The target is a metal-binding protein from Thermoprotei.

Target sequence: MQKWVQKMVRSARQYYKLCPYFDKKTLQCFLKLGGKCDRDGRFDTCHVFVEFLQSKYVEYKSKKRVLPMDFLDVTV

Starting nanobody (VHH), numbered sequentially along the chain: QLQLVESGGGLVQAGGSLRLSCTASGSPFMMGWFRQGPGKEREFVAYIRVRSGTTYYADSVKGRFTISRDNAKNTLYLQMNSLKSEDTAVYYCAALTLDNVRKKVWGKGTRVTVSS

Structure prediction before any mutation:
């Protein structure tokens, strides 16, 4: 797992008990086109959440953008 | 700006096969298919994660439909086998981009009619 991705997982855990992309009402995951979360909102070892962060890492590097140091700056 | 263009819809007899295509004009994070039958709400059919190739299917299509993607052509496919009349619907390509994972991007749809 990429070092920056590990940092972002740890950073996200400081802000969220449940995955920020988990919808408690529908039990759906935004990162799965609305498919159901199969981890009951746990995200620290979630393959879907980690793959999303890895995709963001590649995007930042390909666009020559500075990597955020805090998960809250990764969104949008 | 990501755009999605579906094709491959048509009229097919029950038990037949049809392949749908969806070409993307950008870099989606994931792609999938939804469908809307007459008088019904739009429902999930299948998705694929672009990076890993991981797939998921609705129970109603498992074993009959196969989602796949040609990365070089930036094109998503849905192979539909053993078609039934209840598969009659407008099929929509959908995608997520890393710019806003909370908002799906939709294609215009392609119509599939399964006659008995």
């Amino acid at each position: 797992m990429q070092k920056w991705v590990q940092k972002m997982v740890r950073s996200a855990r400081q802000y969220y008990k449940l995955c920020p992309y988990f919808d408690k009402k529908t039990l759906q995951c935004f990162l799965k086109l609305g498919g159901k979360c199969d981890r009951d909102g746990r995200f620290d070892t979630c393959h879907v959440f980690v793959e999303f962060l890895q995709s963001k890492y590649v995007e930042y590097k390909s666009k020559k953008r500075v990597l955020p140091m805090d998960f809250l700056d990764v969104t949008v | 700006q990501l755009q999605l263009v579906e094709s491959g819809g048509g009229l097919v007899q029950a038990g037949g096969s049809l392949r749908l295509s969806c070409t993307a004009s950008g870099s989606p994070f994931m792609m999938g298919w939804f469908r809307q039958g007459p008088g019904k709400e739009r429902e999930f059919v299948a998705y694929i994660r672009v990076r890993s190739g991981t797939t998921y299917y609705a129970d109603s299509v498992k074993g009959r439909f196969t989602i796949s993607r040609d990365n070089a052509k930036n094109t998503l496919y849905l192979q539909m086998n053993s078609l039934k009349s209840e598969d009659t619907a407008v099929y929509y390509c959908a995608a997520l981009t890393l710019d806003n994972v909370r908002k799906k991007v939709w294609g215009k749809g392609t119509r599939v009619t399964v006659s008995s």

Every structure and binding effect here is computed rather than measured.

What does L96→F do to the starting nanobody?

Prediction: The variant is far less likely to bind. Binder L96 rests against L31 and L33 in a target loop, and with phenylalanine the model finds no reliable binding arrangement. Both side chains are hydrophobic, so the trouble is probably the size and rigidity of the ring. The starting design remains the running best.

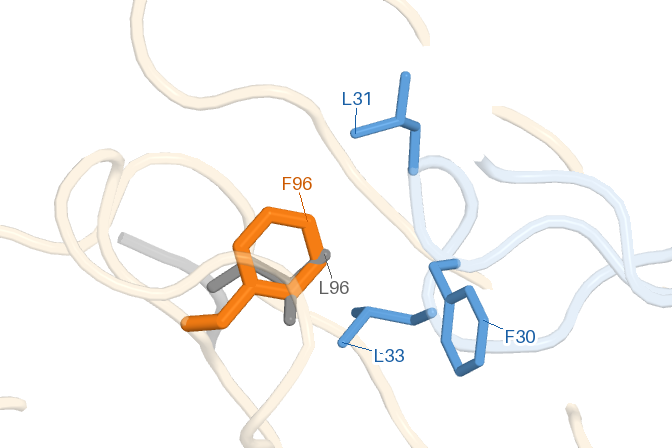
Binder change L96→F is shown near target F30, L31 and L33, with the old side chain gray, the new one orange and target residues blue. These views use one predicted model apiece and draw its polar contacts as dashes; the text counts only contacts that most of the models share.

How does the binder fare with M30→Y?

Prediction: Binding becomes much less likely, by the model. The flexible binder M30 lies along target L31, K32 and L33, whereas the tyrosine variant cannot be placed with confidence. A broad aromatic ring may be unable to follow this loop as methionine does.

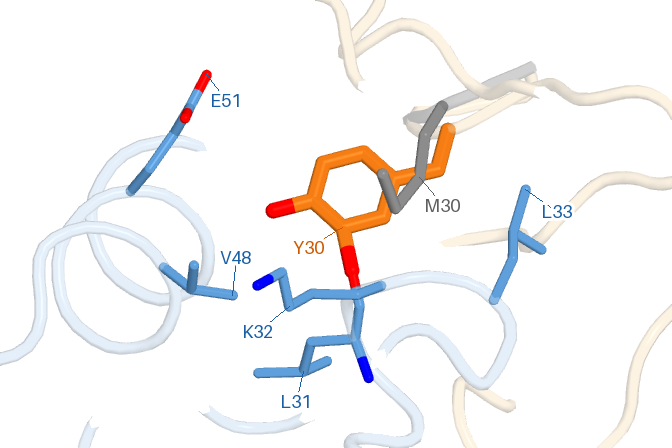
Binder change M30→Y is shown with target L31, K32, L33, V48 and E51.

What happens with F29→I/R49→F/A94→Y/K104→W?

Prediction: This variant is far less likely to bind than the running best. Originally, binder F29 meets target F52 and S55, and binder R49 forms a salt bridge with target E51. Binder K104 leans on target L33, which binder A94 only grazes. Phenylalanine cannot keep the salt bridge, and the new rings at 94 and 104 may crowd the target loop, but the new contacts are uncertain and no single change can be blamed.

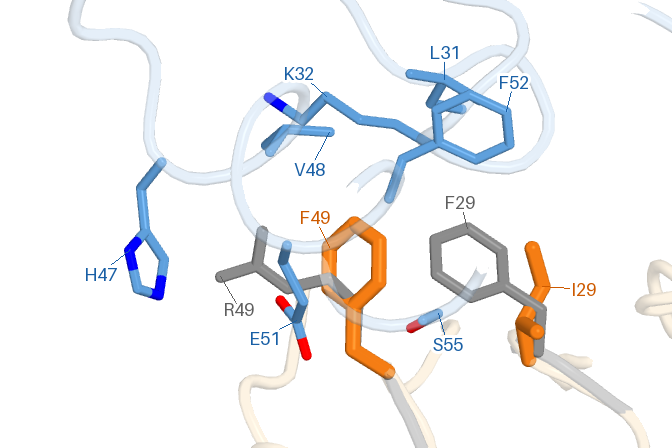
Binder changes R49→F and F29→I are overlaid on the earlier design's pose, near target residues including E51, F52 and S55.

And if the changes are F29→G/R49→L/R51→A/V101→L?

Prediction: The model makes binding far less likely. The binder gives up its ring at 29, the charge that pairs with target E51, and the R51 side chain that hydrogen-bonds to target Q54. Binder V101, which sits against target Y21, L31 and F52, also grows. With no dependable structure for the variant, these effects cannot be separated.

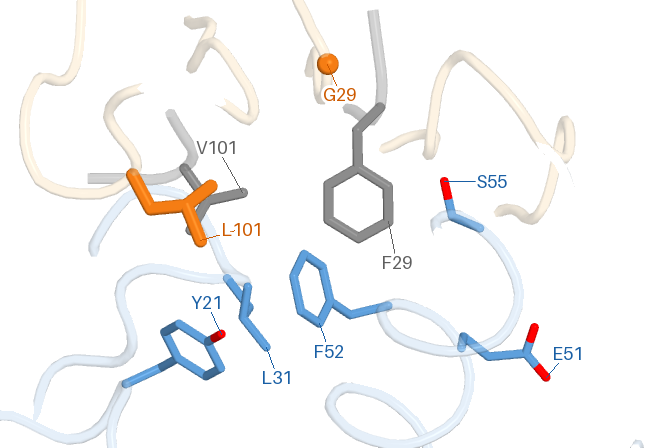
Binder changes V101→L and F29→G appear beside target Y21, L31, E51, F52 and S55.

What does V101→L do alone?

Prediction: It is enough to make the nanobody much less likely to bind. Valine fits against the hydrophobic patch of target Y21, L31 and F52, while leucine leaves the binder without a convincing placement. Leucine is just as nonpolar but reaches farther, which suggests that room here is limited.

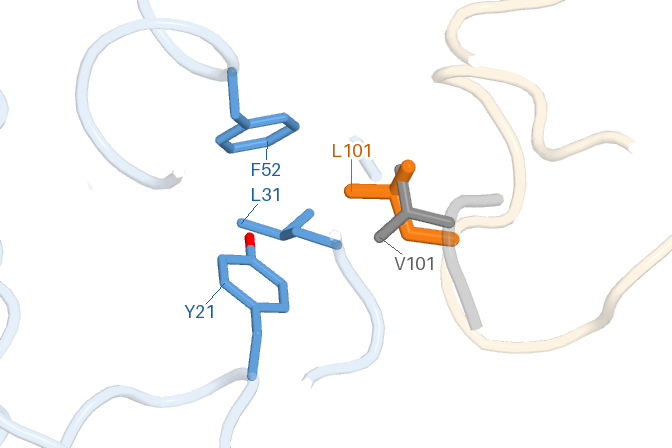
Binder change V101→L is drawn with target Y21, L31 and F52.

How does Y47→F/R51→F/D99→A/K104→H compare with the running best?

Prediction: It is less likely to bind. In the running best, binder Y47 contacts target K32 and L33, binder R51 hydrogen-bonds to target Q54, and binder K104 touches target L33. Replacing binder D99 removes a negative charge near target E59, which should ease repulsion, yet the set as a whole loses ground. Its modelled placement is too uncertain to show why.

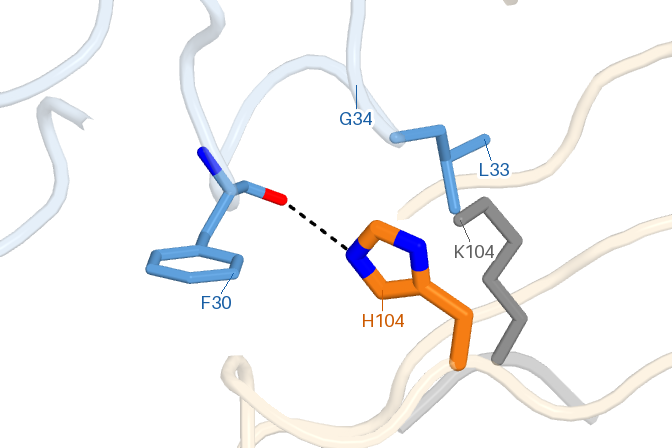
Binder change K104→H is shown near target F30, L33 and G34.

What follows from Y47→W/L96→F/V101→L/K104→G?

Prediction: The likelihood of binding falls steeply. Binder Y47, L96 and K104 all touch target L33 beforehand, and binder V101 meets the patch around target F52; afterwards no contacts can be trusted. L96→F and V101→L each cause a large drop alone, so this variant says little about positions 47 and 104.

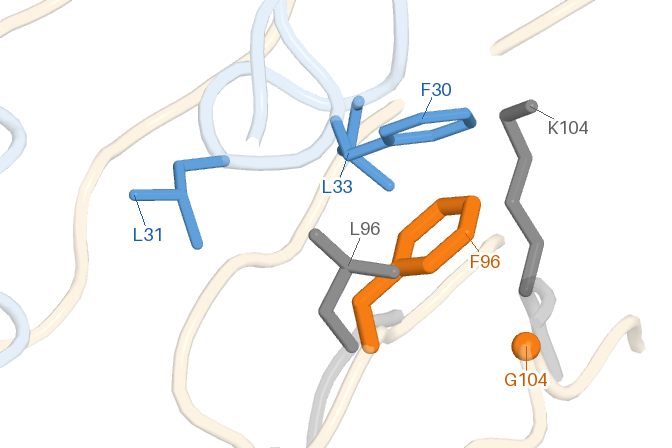
Binder changes L96→F and K104→G are superimposed on the earlier design's pose, with target F30, L31 and L33.

What is the effect of F29→I by itself?

Prediction: The model rates this variant far less likely to bind. Binder F29 lies against F52 and S55 on a target helix, and the isoleucine version has no well-defined position on the target. Hydrophobicity alone seems insufficient: the reach or flat face of the ring may be what matters.

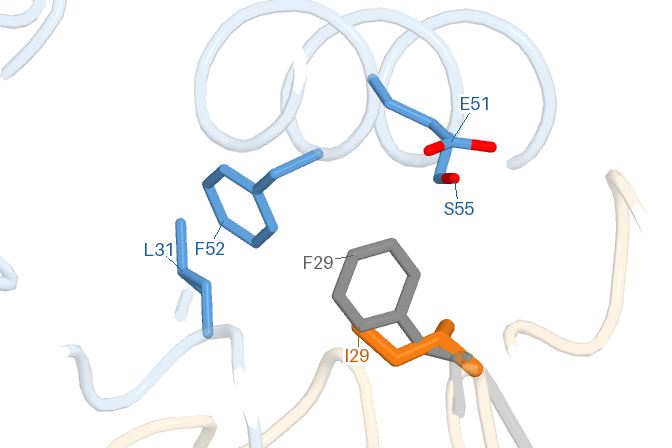
Binder change F29→I appears with target L31, E51, F52 and S55.

And F29→T at the same position?

Prediction: Binding is again much less likely. Threonine is smaller and more polar than the ring that meets target F52 and S55, and no reliable complex emerges. Like isoleucine, it branches close to the backbone, so the two results could reflect the missing ring, the added branching or both.

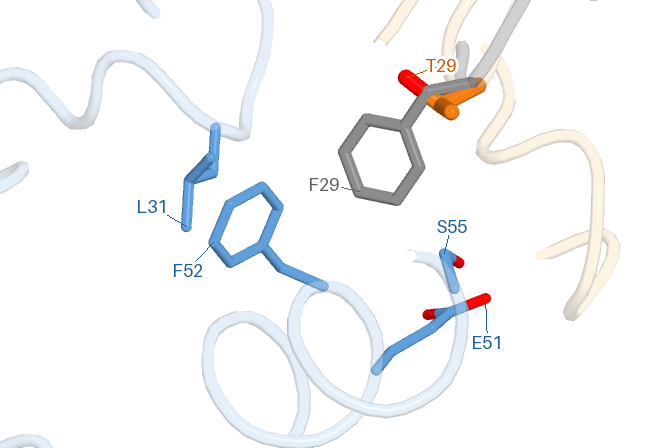
Binder change F29→T is laid onto the earlier design's pose beside target L31, E51, F52 and S55.

Where does Y47→D/R51→I/S52→T/V101→A leave the design?

Prediction: It is about as likely to bind as the running best. Binder D47 loses tyrosine's contact with target K32, but still touches target L33 and hydrogen-bonds to its backbone. Binder I51 trades a hydrogen bond to target Q54 for contact with target S55, while binder T52 keeps the hydrogen bond to target E51 and adds packing there.

Binder A101 only brushes target F30, L31 and F52, where valine sat firmly against target Y21, L31 and F52. Elsewhere, binder F44 gains contact with target L33 and G34, and binder L96 with target K32. Gains and losses plausibly cancel, and the changes are not carried forward.

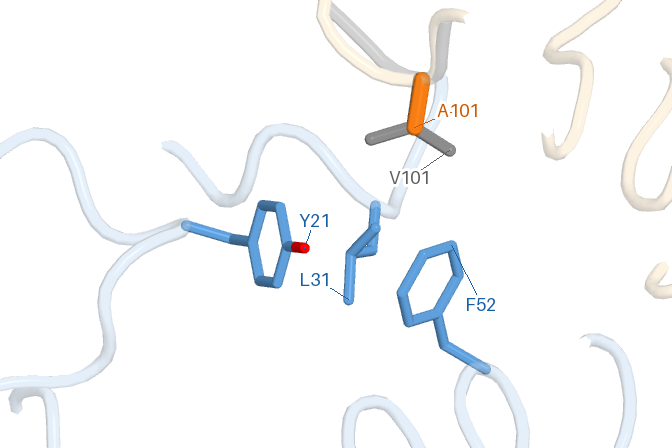
Binder change V101→A is shown beside target Y21, L31 and F52.

What does M30→I do?

Prediction: The nanobody becomes more likely to bind. Binder I30 keeps methionine's contacts with target K32 and L33 but not with target L31, and binder F29 loses its contact with target S55. The contacts therefore do not explain the gain. One possibility is that a compact, less flexible hydrophobic side chain costs less to hold against the loop. This variant becomes the running best, and M30→I is carried forward.

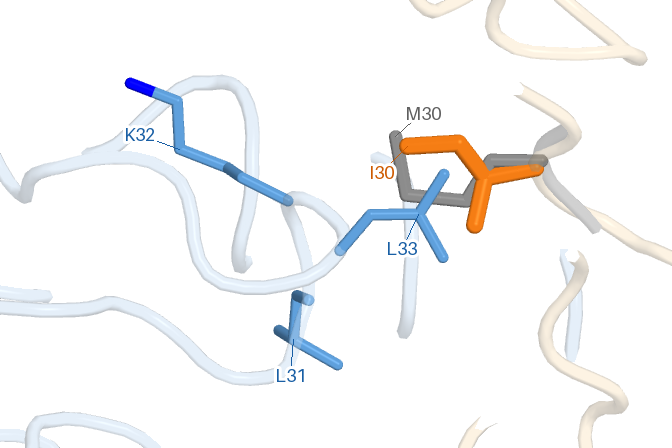
Binder change M30→I is drawn with target L31, K32 and L33.

With I30 in place, how does A95→F fare?

Prediction: It is far less likely to bind than the new running best. Binder A95 makes only glancing contact with target L33, and phenylalanine yields no trustworthy complex. A light contact need not mean there is space to fill; the ring may disturb the nanobody's own packing.

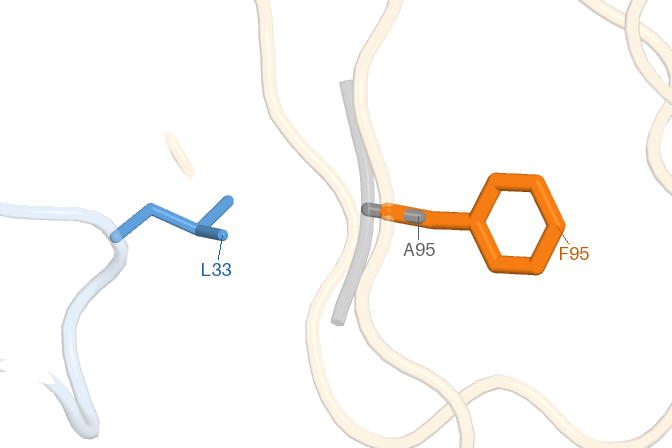
Binder change A95→F is shown next to target L33.

What comes of F29→L/M31→T/A95→F/L96→I?

Prediction: By the model, binding is much less likely. In the running best, binder F29 just skims target L31, binder M31 and A95 skim target L33, and binder L96 presses against both. The variant's contacts are unresolved. A95→F alone could account for the drop, so even the conservative L96→I cannot be judged here.

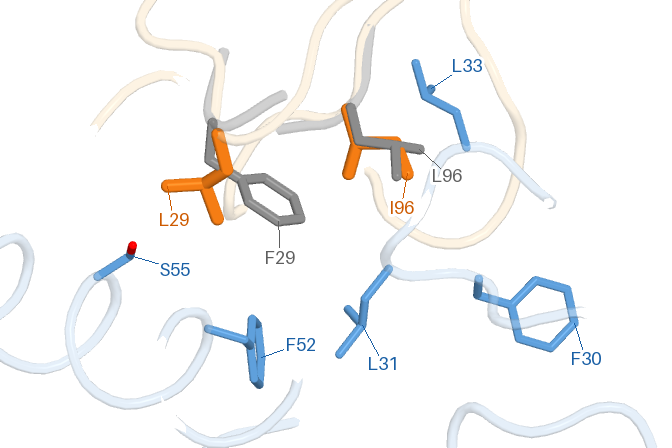
Binder changes L96→I and F29→L are overlaid on the earlier design's pose, with target F30, L31, L33, F52 and S55.

How does the binder respond to I30→R/M31→D/S52→G/L96→D?

Prediction: It becomes far less likely to bind. Binder I30 and L96 cover the target loop from L31 to L33, with binder M31 at the fringe, and binder S52 hydrogen-bonds to target E51. The variant cannot be reliably positioned. Burying charges against leucines is probably costly, and glycine removes the serine hydroxyl, though neither effect is isolated.

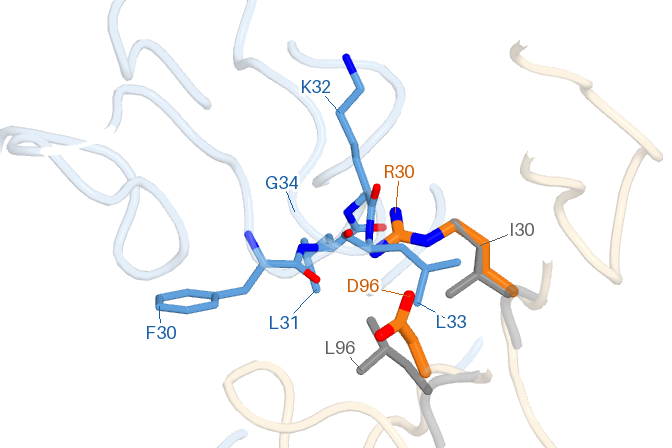
Binder changes I30→R and L96→D are placed on the earlier design's pose beside target F30 through G34.

What about I30→D/S52→T/L96→W/R102→G?

Prediction: The chance of binding drops sharply. A charge and a large ring replace the binder's aliphatic contacts around target L33. Glycine also removes the side chain of binder R102, which hydrogen-bonds to the backbone of target P20 and lies against target Y21 and F30. No credible arrangement remains. S52→T seems the least suspect change, since threonine keeps the bond to target E51 in an earlier variant.

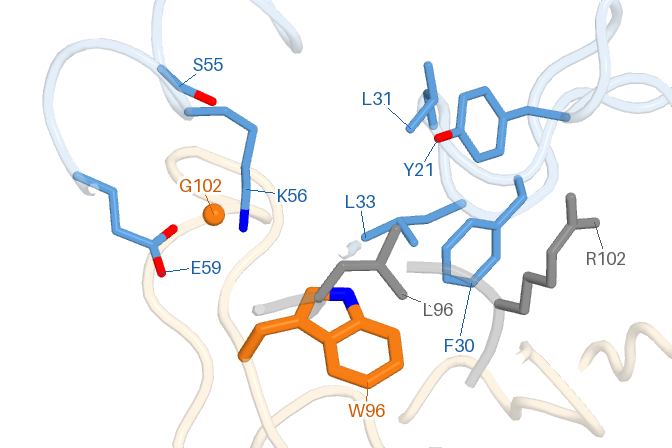
Binder changes L96→W and R102→G appear with target residues including Y21, F30, L31 and L33.

What happens with A95→W alone?

Prediction: This variant is much less likely to bind. Alanine's faint contact with target L33 gives way to a complex the model cannot settle. Together with A95→F, this suggests that binder position 95 has no room for an aromatic side chain.

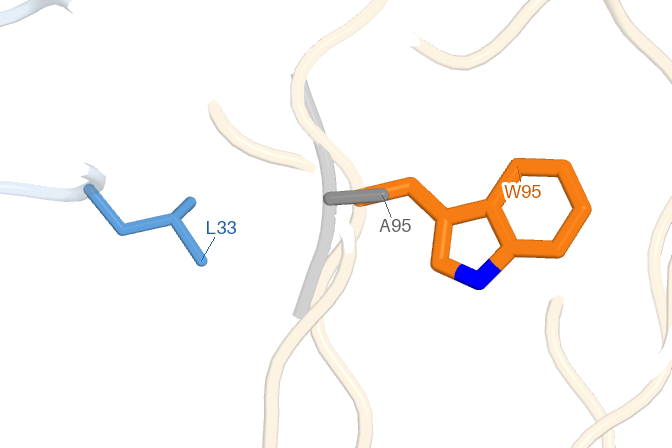
Binder change A95→W is superimposed on the earlier design's pose near target L33.

How does G32→P affect the nanobody?

Prediction: The model finds binding far less likely. Binder G32 hardly reaches target L33, and the proline variant has no clear placement. Proline restricts the backbone and removes an amide hydrogen, so a distorted nanobody strand is a likelier cause than the loss of so slight a contact.

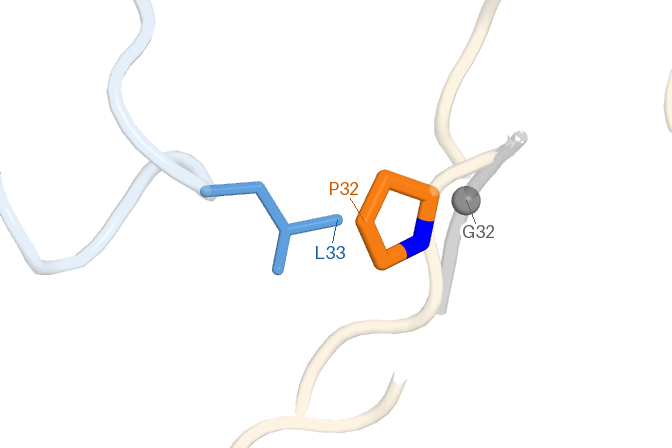
Binder change G32→P is laid onto the earlier design's pose with target L33.

What is the result of F29→M/Y47→W/A95→M/L98→N?

Prediction: Binding is far less likely than for the running best. There, binder L98 lies along target F52, S55, K56 and E59, binder Y47 meets target K32, and binder F29 and A95 make marginal contacts. Polar asparagine may suit that helix face poorly, and methionine may overfill position 95. The new geometry is uncertain, however, and any of the changes could contribute.

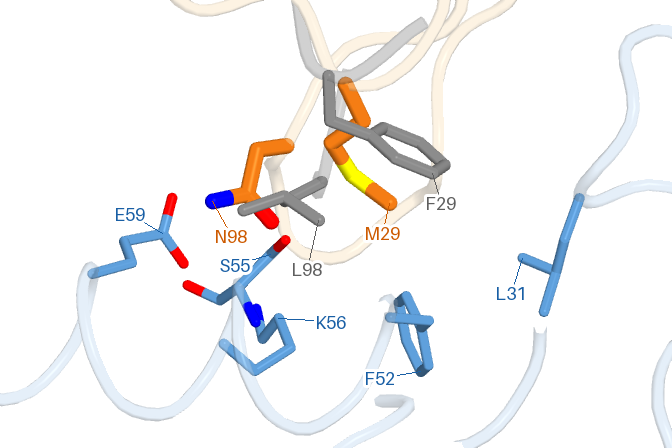
Binder changes L98→N and F29→M are overlaid on the earlier design's pose beside target L31, F52, S55, K56 and E59.

How does R51→L/D99→S/V101→P/K103→R fare?

Prediction: The variant is more likely to bind. Binder R51 touches target Q54 in the running best, and L51 rests against both target E51 and Q54. Binder S99 only grazes target K56, but it removes the negative charge near target E59, probably easing repulsion.

Binder P101 keeps valine's contacts with target Y21 and F52, loses that with target L31, and may stiffen its own loop. Neither lysine nor arginine at binder position 103 contacts the target steadily. No one change can be given the credit, and all are carried into the running best.

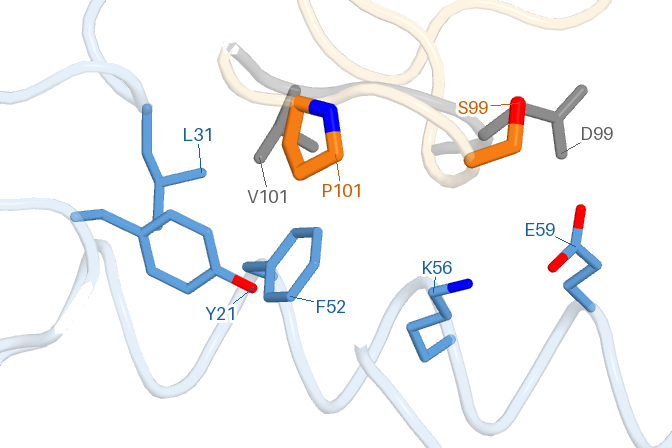
Binder changes V101→P and D99→S are shown with target Y21, L31, F52, K56 and E59.

The best design overall carries M30→I/R51→L/D99→S/V101→P/K103→R. By the model, it is far more likely to bind than the starting nanobody, and its interface is predicted with confidence.

Final sequence: QLQLVESGGGLVQAGGSLRLSCTASGSPFIMGWFRQGPGKEREFVAYIRVLSGTTYYADSVKGRFTISRDNAKNTLYLQMNSLKSEDTAVYYCAALTLSNPRRKVWGKGTRVTVSS

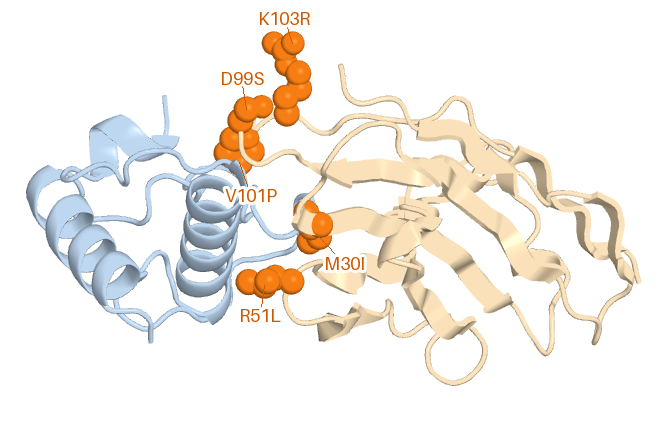
The whole final complex is shown with the target pale blue, the binder pale orange and the side chains that differ from the start as orange spheres.

Against this target, the predictions favor closely fitted hydrophobic side chains on the loop from target L31 to L33. Binder I30 and L96 supply them, supported by binder F34, Y47 and K104. Around target F52, the favored design has an aromatic ring at binder position 29, leucine at 98 and a compact residue such as proline at 101.

Polar contacts complete the modelled interface. Binder R49 forms a salt bridge with target E51, binder S52 hydrogen-bonds to the same glutamate, and binder R102 reaches the backbone of target P20, although none of these positions is tested alone. Leucine at binder position 51 and an uncharged residue at 99, near target E59, are favored as part of a group.

The clearest things to avoid in the binder, by the predictions, are aromatic rings at 30, 95 and 96, isoleucine or threonine at 29, leucine at 101 and proline at 32. Charges at 30 and 96 also look unfavorable, though that evidence comes only from combined changes.